Reworking a nanobody against a glycine cleavage system H protein

The starting design is a nanobody that rests its three binding loops, CDR1 to CDR3, and a little of its framework against an acidic face of its target, the glycine cleavage system H protein from a Bacillota bacterium. All the structures and outcomes here are computed predictions, and none has been measured.

The target sequence: MYPEELNYHKEHTWVKKEGNEALIGITKYAVEQLGEILFVEMPDEDDDIEKGEEFGVVESSKVASDLIAPISGELLEINEDVEDDPDLLSEAPYDSWIIKVKIEDEEEFESLLESKDYKAQLD

The starting nanobody: QVQLVESGGGLVQAGGSLRLSCAASGSLFDVQYEGWYRQAPGKQRELVAAIKKNGSIYYADSVKGRFTLSRDNAKNTVYLQMNSLKPEDTAVYYCNVRMKTEYWGQGTQVTVSS

Predicted complex (target, then binder):
Amino acid sequence: MYPEELNYHKEHTWVKKEGNEALIGITKYAVEQLGEILFVEMPDEDDDIEKGEEFGVVESSKVASDLIAPISGELLEINEDVEDDPDLLSEAPYDSWIIKVKIEDEEEFESLLESKDYKAQLD
Amino acid sequence: QVQLVESGGGLVQAGGSLRLSCAASGSLFDVQYEGWYRQAPGKQRELVAAIKKNGSIYYADSVKGRFTLSRDNAKNTVYLQMNSLKPEDTAVYYCNVRMKTEYWGQGTQVTVSS
Repeated sequence: MYPEELNYHKEHTWVKKEGNEALIGITKYAVEQLGEILFVEMPDEDDDIEKGEEFGVVESSKVASDLIAPISGELLEINEDVEDDPDLLSEAPYDSWIIKVKIEDEEEFESLLESKDYKAQLD
Repeated sequence: QVQLVESGGGLVQAGGSLRLSCAASGSLFDVQYEGWYRQAPGKQRELVAAIKKNGSIYYADSVKGRFTLSRDNAKNTVYLQMNSLKPEDTAVYYCNVRMKTEYWGQGTQVTVSS
């Protein structure tokens, strides 16, 4: 399931907009491809978040995958609950945001995929 | 800064048991996971078992019910108890600890004869 209230990036991150801020996480599809999640490498508080570039890494039993930023923004917060317990990503991917950002460019947000378009890409 | 020393490998007949040990020297700080990988000749390295930061333990499907991972915090040592060994378990076993960076042991050979 891919919630209709979220926006999506082709690299399997989702965005929940909250005013001029956004929460960012990974989709259920990404979780299913990863398998057993072992560790999430979070960005440092000084890091820039730039659309299309990695902001962290998820390490799993199968693979290490870059977390690709769906939009650019100022990093406001990492989700320490997810850092301490990466299983939250598997248990509830849409409740388990990884980072919170202040949106830098509204046009980047407007270019994200809606749920149906993201789902159509997965085949 | 951290050195991992494996021991306990060797030659065993199918159906037998071995216990691998991985002793860590140095300071373990903010460990994200630790456990064992294995690599058979011509194959990719695969995760066998890991203790995660939240305390849960992952086992590969091929070893569930036969292998048990445990940790002795006082000795800074992780153990892999391997029971009901099969020829398919033959591999070099590597101890692994993830902190900010990954640390690996040199590997210990396990050979299971039929």

Residues are numbered sequentially along each chain, not by an antibody scheme. The binder's Gln32, Tyr33, Leu47 and Arg98 gather around the target's hydrophobic Leu38 and Phe39. Target Glu59 has a hydrogen bond with Tyr33, a salt bridge with Arg98, and binder Glu102 as a neighbour. In CDR2, Lys52, Lys53 and Asn54 meet the target's Glu36, Asp84, Asp85 and Asp87, while Tyr58 lies against target Glu36 and Ser61.

What does p.Gln32Tyr do in CDR1? It makes a better predicted binder. The glutamine touches only target Phe39, whereas the tyrosine also reaches Glu83, so its broad ring probably covers this surface more fully. This mutant becomes the baseline, the design on which further changes are made.

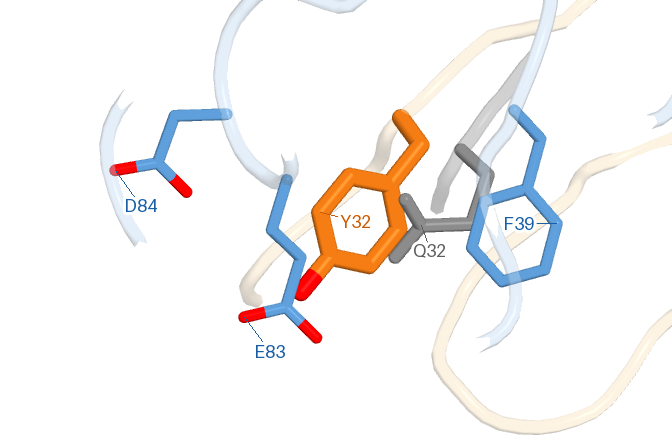
The p.Gln32Tyr change beside target Phe39, Glu83 and Asp84, with the old side chain gray, the new one orange and target residues blue. The close-ups each come from a single predicted structure, whose polar contacts are dashed; some don't hold up in repeat predictions, and the text doesn't count them.

What about p.Tyr33Ser next door? Predicted binding is reduced. Tyrosine lies against target Leu38 and Phe39 and hydrogen-bonds to Glu59, but serine only grazes Phe39. A new salt bridge from binder Arg98 to target Glu41 apparently cannot make up the loss, and Tyr33 stays.

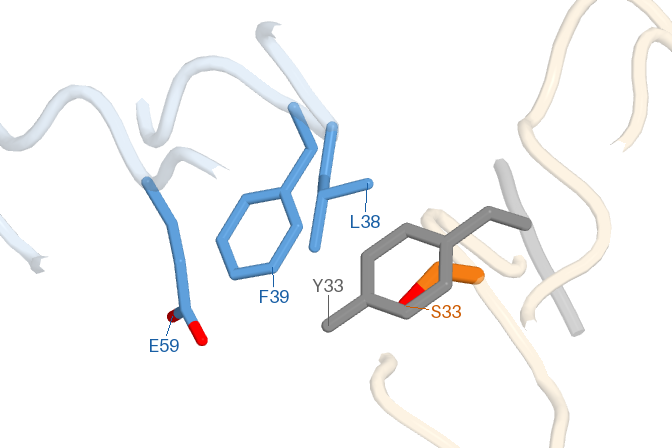
The p.Tyr33Ser change with target Leu38, Phe39 and Glu59.

How do p.Tyr58Asp in CDR2 and p.Met99Val in CDR3 fare together? The mutant is far less likely to bind, by the model, and is dropped. Before, Tyr58 rests on target Glu36 and Ser61, and Met99 brushes target Phe39. Afterwards the binder cannot be placed reliably. Trading a ring for an acid beside Glu36 is a plausible cause, though the two changes cannot be separated.

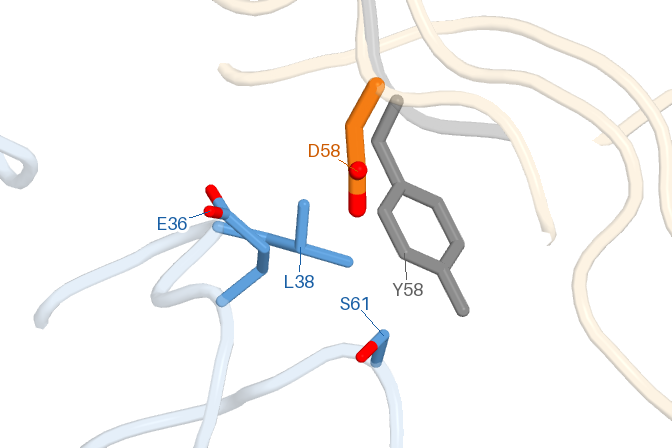
The p.Tyr58Asp change with target Glu36, Leu38 and Ser61.

And p.Lys53Arg with p.Tyr58Phe, both in CDR2? Predicted binding is essentially unchanged, so neither is kept. Arginine packs and forms a salt bridge with target Asp84 as lysine does, and phenylalanine retains the contacts with target Glu36 and Ser61. Each seems to preserve the useful feature, a positive charge or a ring.

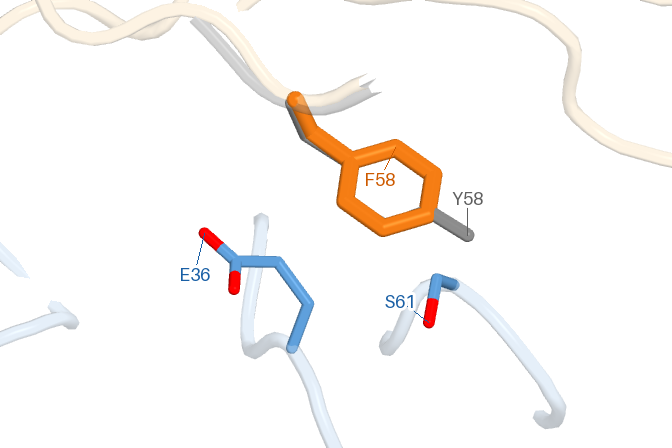
The p.Tyr58Phe change with target Glu36 and Ser61.

What happens with p.Tyr33Gly? The modelled interface deteriorates, and the baseline stands. With no side chain, the position loses target Leu38 and Glu59 and scarcely meets Phe39. The binder shifts: its Tyr32 leaves target Glu83 for Val40 and Glu41, its Tyr37 bonds to Glu59, and its Lys52 releases the backbone of target Ile37. This suggests that Tyr33 helps set the whole pose.

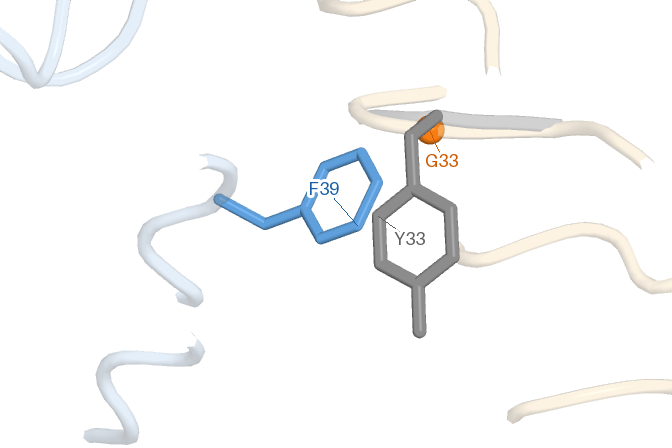
The p.Tyr33Gly change near target Phe39, with the old binder laid onto the new pose.

What if p.Tyr58Phe comes with p.Glu102Gln in CDR3? This mutant is expected to be a stronger binder, and both changes enter the baseline. The ring at 58 keeps its contacts. Glu102 holds a negative charge near target Glu59, whereas the neutral glutamine hydrogen-bonds to it. Turning repulsion into attraction is the likelier explanation, although p.Glu102Gln is not tested alone.

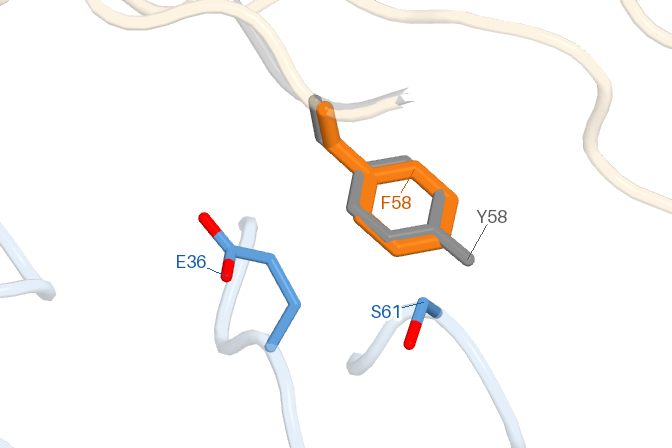
Target Glu36 and Ser61 around the p.Tyr58Phe change.

How does p.Thr101Arg in CDR3 play out? Predicted binding stays about level. Neither side chain makes a lasting contact with the target, so the added charge seems to have no partner. The baseline keeps threonine.

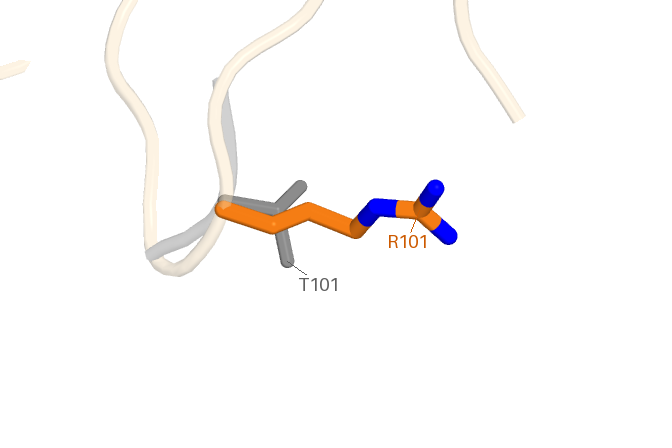
The p.Thr101Arg change, with no target residue close enough to draw.

What comes of p.Tyr33Arg? The mutant is a much poorer predicted binder and is discarded. The baseline tyrosine fits against target Leu38, Phe39 and Glu59, but with arginine no dependable binding arrangement emerges. Arginine could in principle pair with Glu59, yet a flexible, charged chain is probably a poor substitute for a ring on this hydrophobic patch.

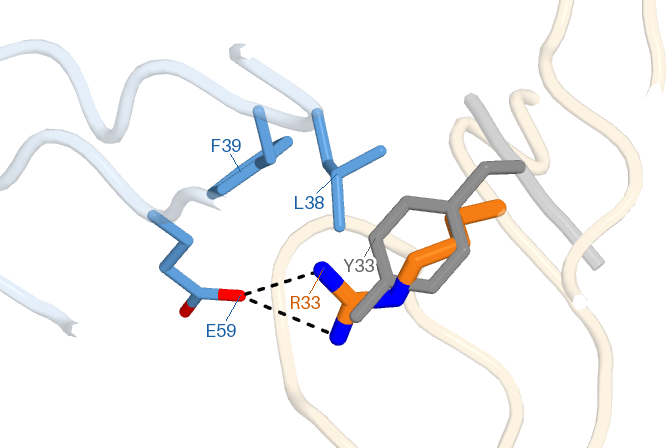
The p.Tyr33Arg change with target Leu38, Phe39 and Glu59.

And p.Asp30Asn in CDR1? The modelled interface is about as good as before, and the change is left out. Neither residue engages the target steadily, which may be why removing a negative charge here makes little difference.

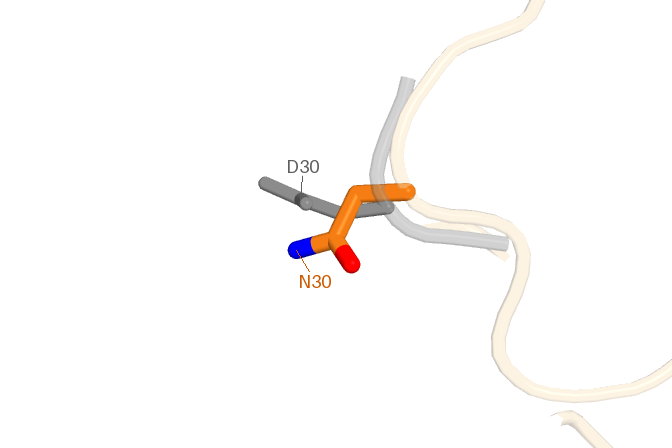
The p.Asp30Asn change, with no target residue near enough to show.

Where does p.Phe58Gln lead? It gives a poorer predicted binder, so Phe58 remains. Glutamine still touches target Glu36 but loses Ser61, while binder Lys53 gains packing on target Asp84. A flat ring appears to span Glu36 and Ser61 better than a slim polar chain does.

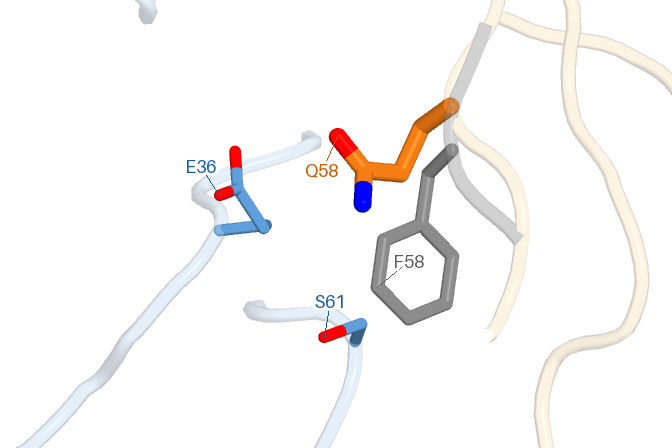
The p.Phe58Gln change with target Glu36 and Ser61.

What is the effect of p.Tyr33Asp? Predicted binding is sharply reduced, and tyrosine stays. Aspartate makes only glancing contact with target Leu38 and gives up Phe39 and Glu59. Like serine and glycine it lacks the ring, and its negative charge near Glu59 may add to the cost.

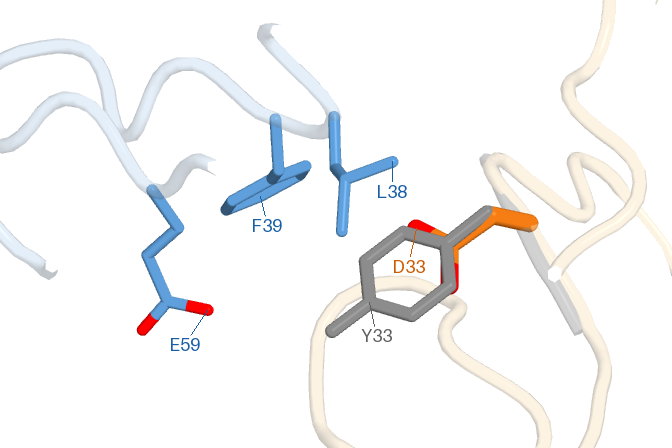
The p.Tyr33Asp change with target Leu38, Phe39 and Glu59.

How about p.Tyr32Phe together with p.Asn54Asp? This mutant is expected to be a far weaker binder and is set aside. Phenylalanine keeps target Phe39 but loses Glu83. Where Asn54 hydrogen-bonds to target Asp85 and Asp87, aspartate puts a like charge beside Asp87, and binder Lys52 also loses its bond to the target backbone. Repulsion is a reasonable suspect, but either change could contribute.

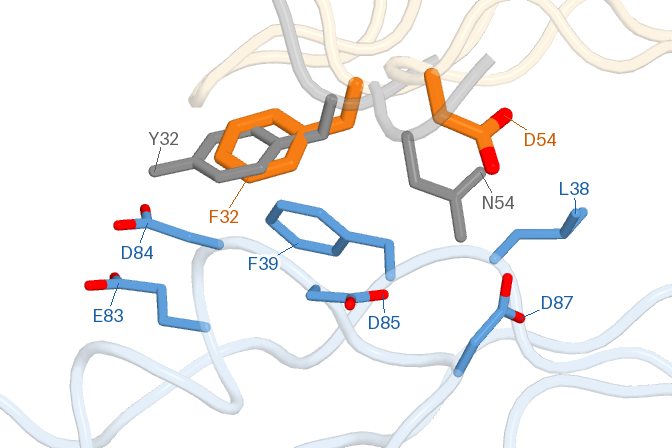
The p.Tyr32Phe and p.Asn54Asp changes with target Leu38, Phe39, Glu83, Asp84, Asp85 and Asp87.

What follows from p.Phe58Tyr with p.Met99Gln? Predicted binding hardly moves, and neither is adopted. Either ring covers target Glu36 and Ser61, and either side chain at 99 only skims target Phe39. Elsewhere, binder Lys52 and Lys53 gain packing and Ser56 bonds to target Asp87, without evident benefit.

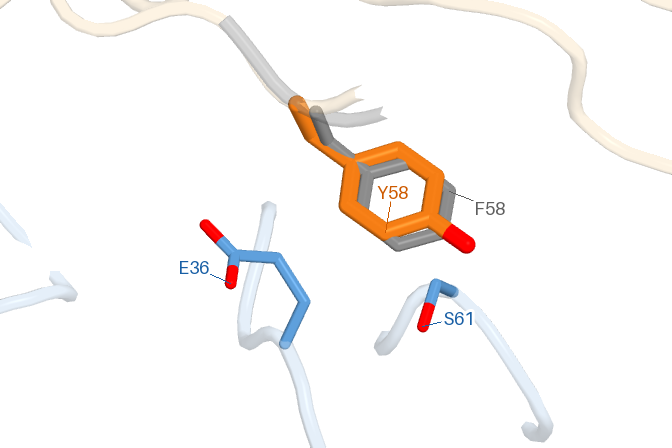
The p.Phe58Tyr change with target Glu36 and Ser61.

What does p.Asn54Met do in CDR2? The modelled interface improves, and methionine joins the baseline. It trades hydrogen bonds with target Asp85 and Asp87 for packing against Asp85. Binder Ser56 now bonds to Asp87, while Lys52 and Lys53 settle against target Glu36 and Asp84. Those neighbouring gains also appear in the previous mutant, so methionine's own fit may matter, but the contacts do not fully explain the result.

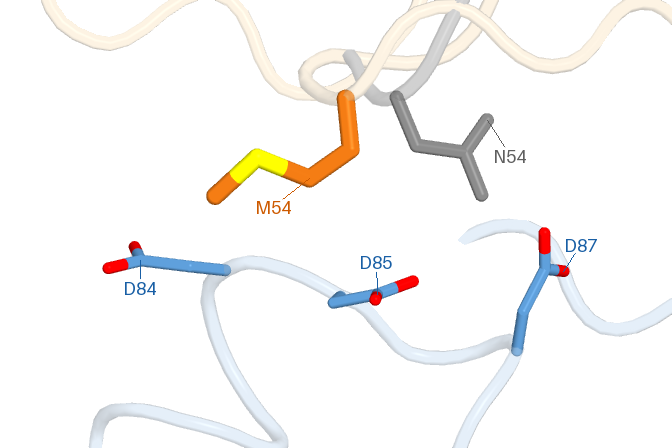
The p.Asn54Met change with target Asp84, Asp85 and Asp87.

And p.Met54His at the same spot? By the model, it is less likely to bind, so methionine is retained. Histidine still lies against target Asp85 and adds hydrogen bonds to the side chain and backbone of Asp84. However, binder Ser56 loses its bond to target Asp87, and binder Tyr33 and Leu47 lose packing against target Glu59 and Leu38, respectively. These losses may outweigh the local gain.

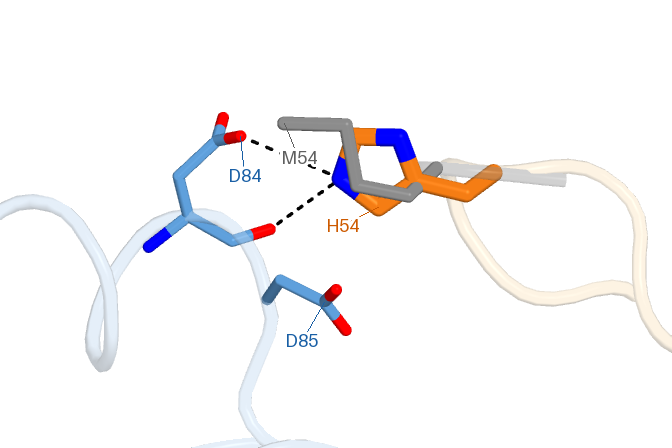
The p.Met54His change with target Asp84 and Asp85.

What happens when p.Tyr32Arg is paired with p.Ser56Lys? Predicted binding is reduced, and neither carries forward. Arginine keeps the packing on target Phe39 and Glu83, adding a salt bridge and a backbone hydrogen bond to Glu83. Lysine swaps serine's bond with target Asp87 for a salt bridge to Glu36. The contacts offer no clear reason for the decline, though exposed salt bridges often repay little of the cost of shedding water.

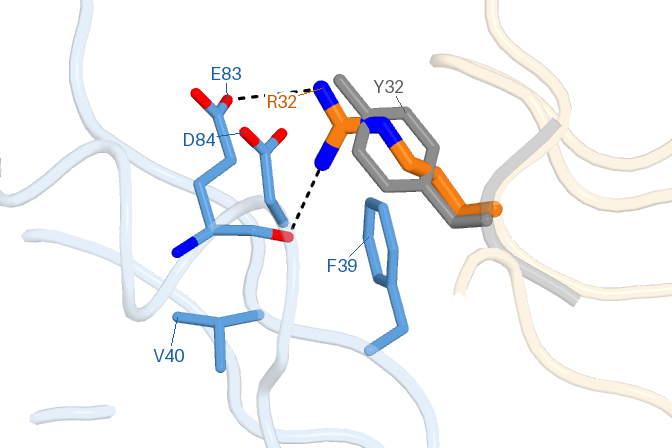
The p.Tyr32Arg change with target Phe39, Val40, Glu83 and Asp84.

The best design overall carries p.Gln32Tyr, p.Asn54Met, p.Tyr58Phe and p.Glu102Gln. It is a far better predicted binder than the starting nanobody, and its interface is modelled with confidence.

Its sequence: QVQLVESGGGLVQAGGSLRLSCAASGSLFDVYYEGWYRQAPGKQRELVAAIKKMGSIFYADSVKGRFTLSRDNAKNTVYLQMNSLKPEDTAVYYCNVRMKTQYWGQGTQVTVSS

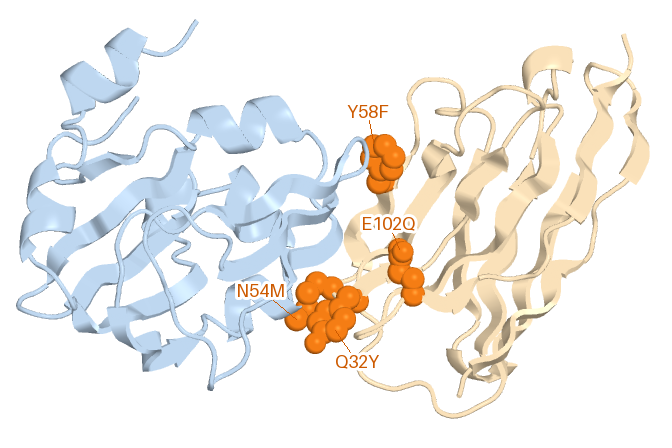
The whole final complex, with the target pale blue, the binder pale orange and the side chains that differ from the start as orange spheres.

For this target, the predictions favor aromatic rings over the Leu38 and Phe39 patch, with positive or neutral partners for the surrounding acids. Binder Tyr33 is the clearest case, since serine, glycine, arginine and aspartate all fare worse. Tyr32 extends the cover to target Glu83, and either phenylalanine or tyrosine at binder position 58 spans target Glu36 and Ser61, with framework Leu47 alongside.

Around those rings, the binder's Lys52, Lys53, Arg98 and Lys100 form the final salt bridges. Methionine is the preferred residue of those tried at 54, while the neutral Ser56 and Gln102 hydrogen-bond to target Asp87 and Glu59. The predictions argue against losing the rings at binder positions 33 and 58 and, less directly, against acids at 54, 58 and 102. They show no gain from altering charge at 30 or 101, and extra hydrogen bonds or salt bridges do not guarantee a better predicted binder when existing contacts are lost.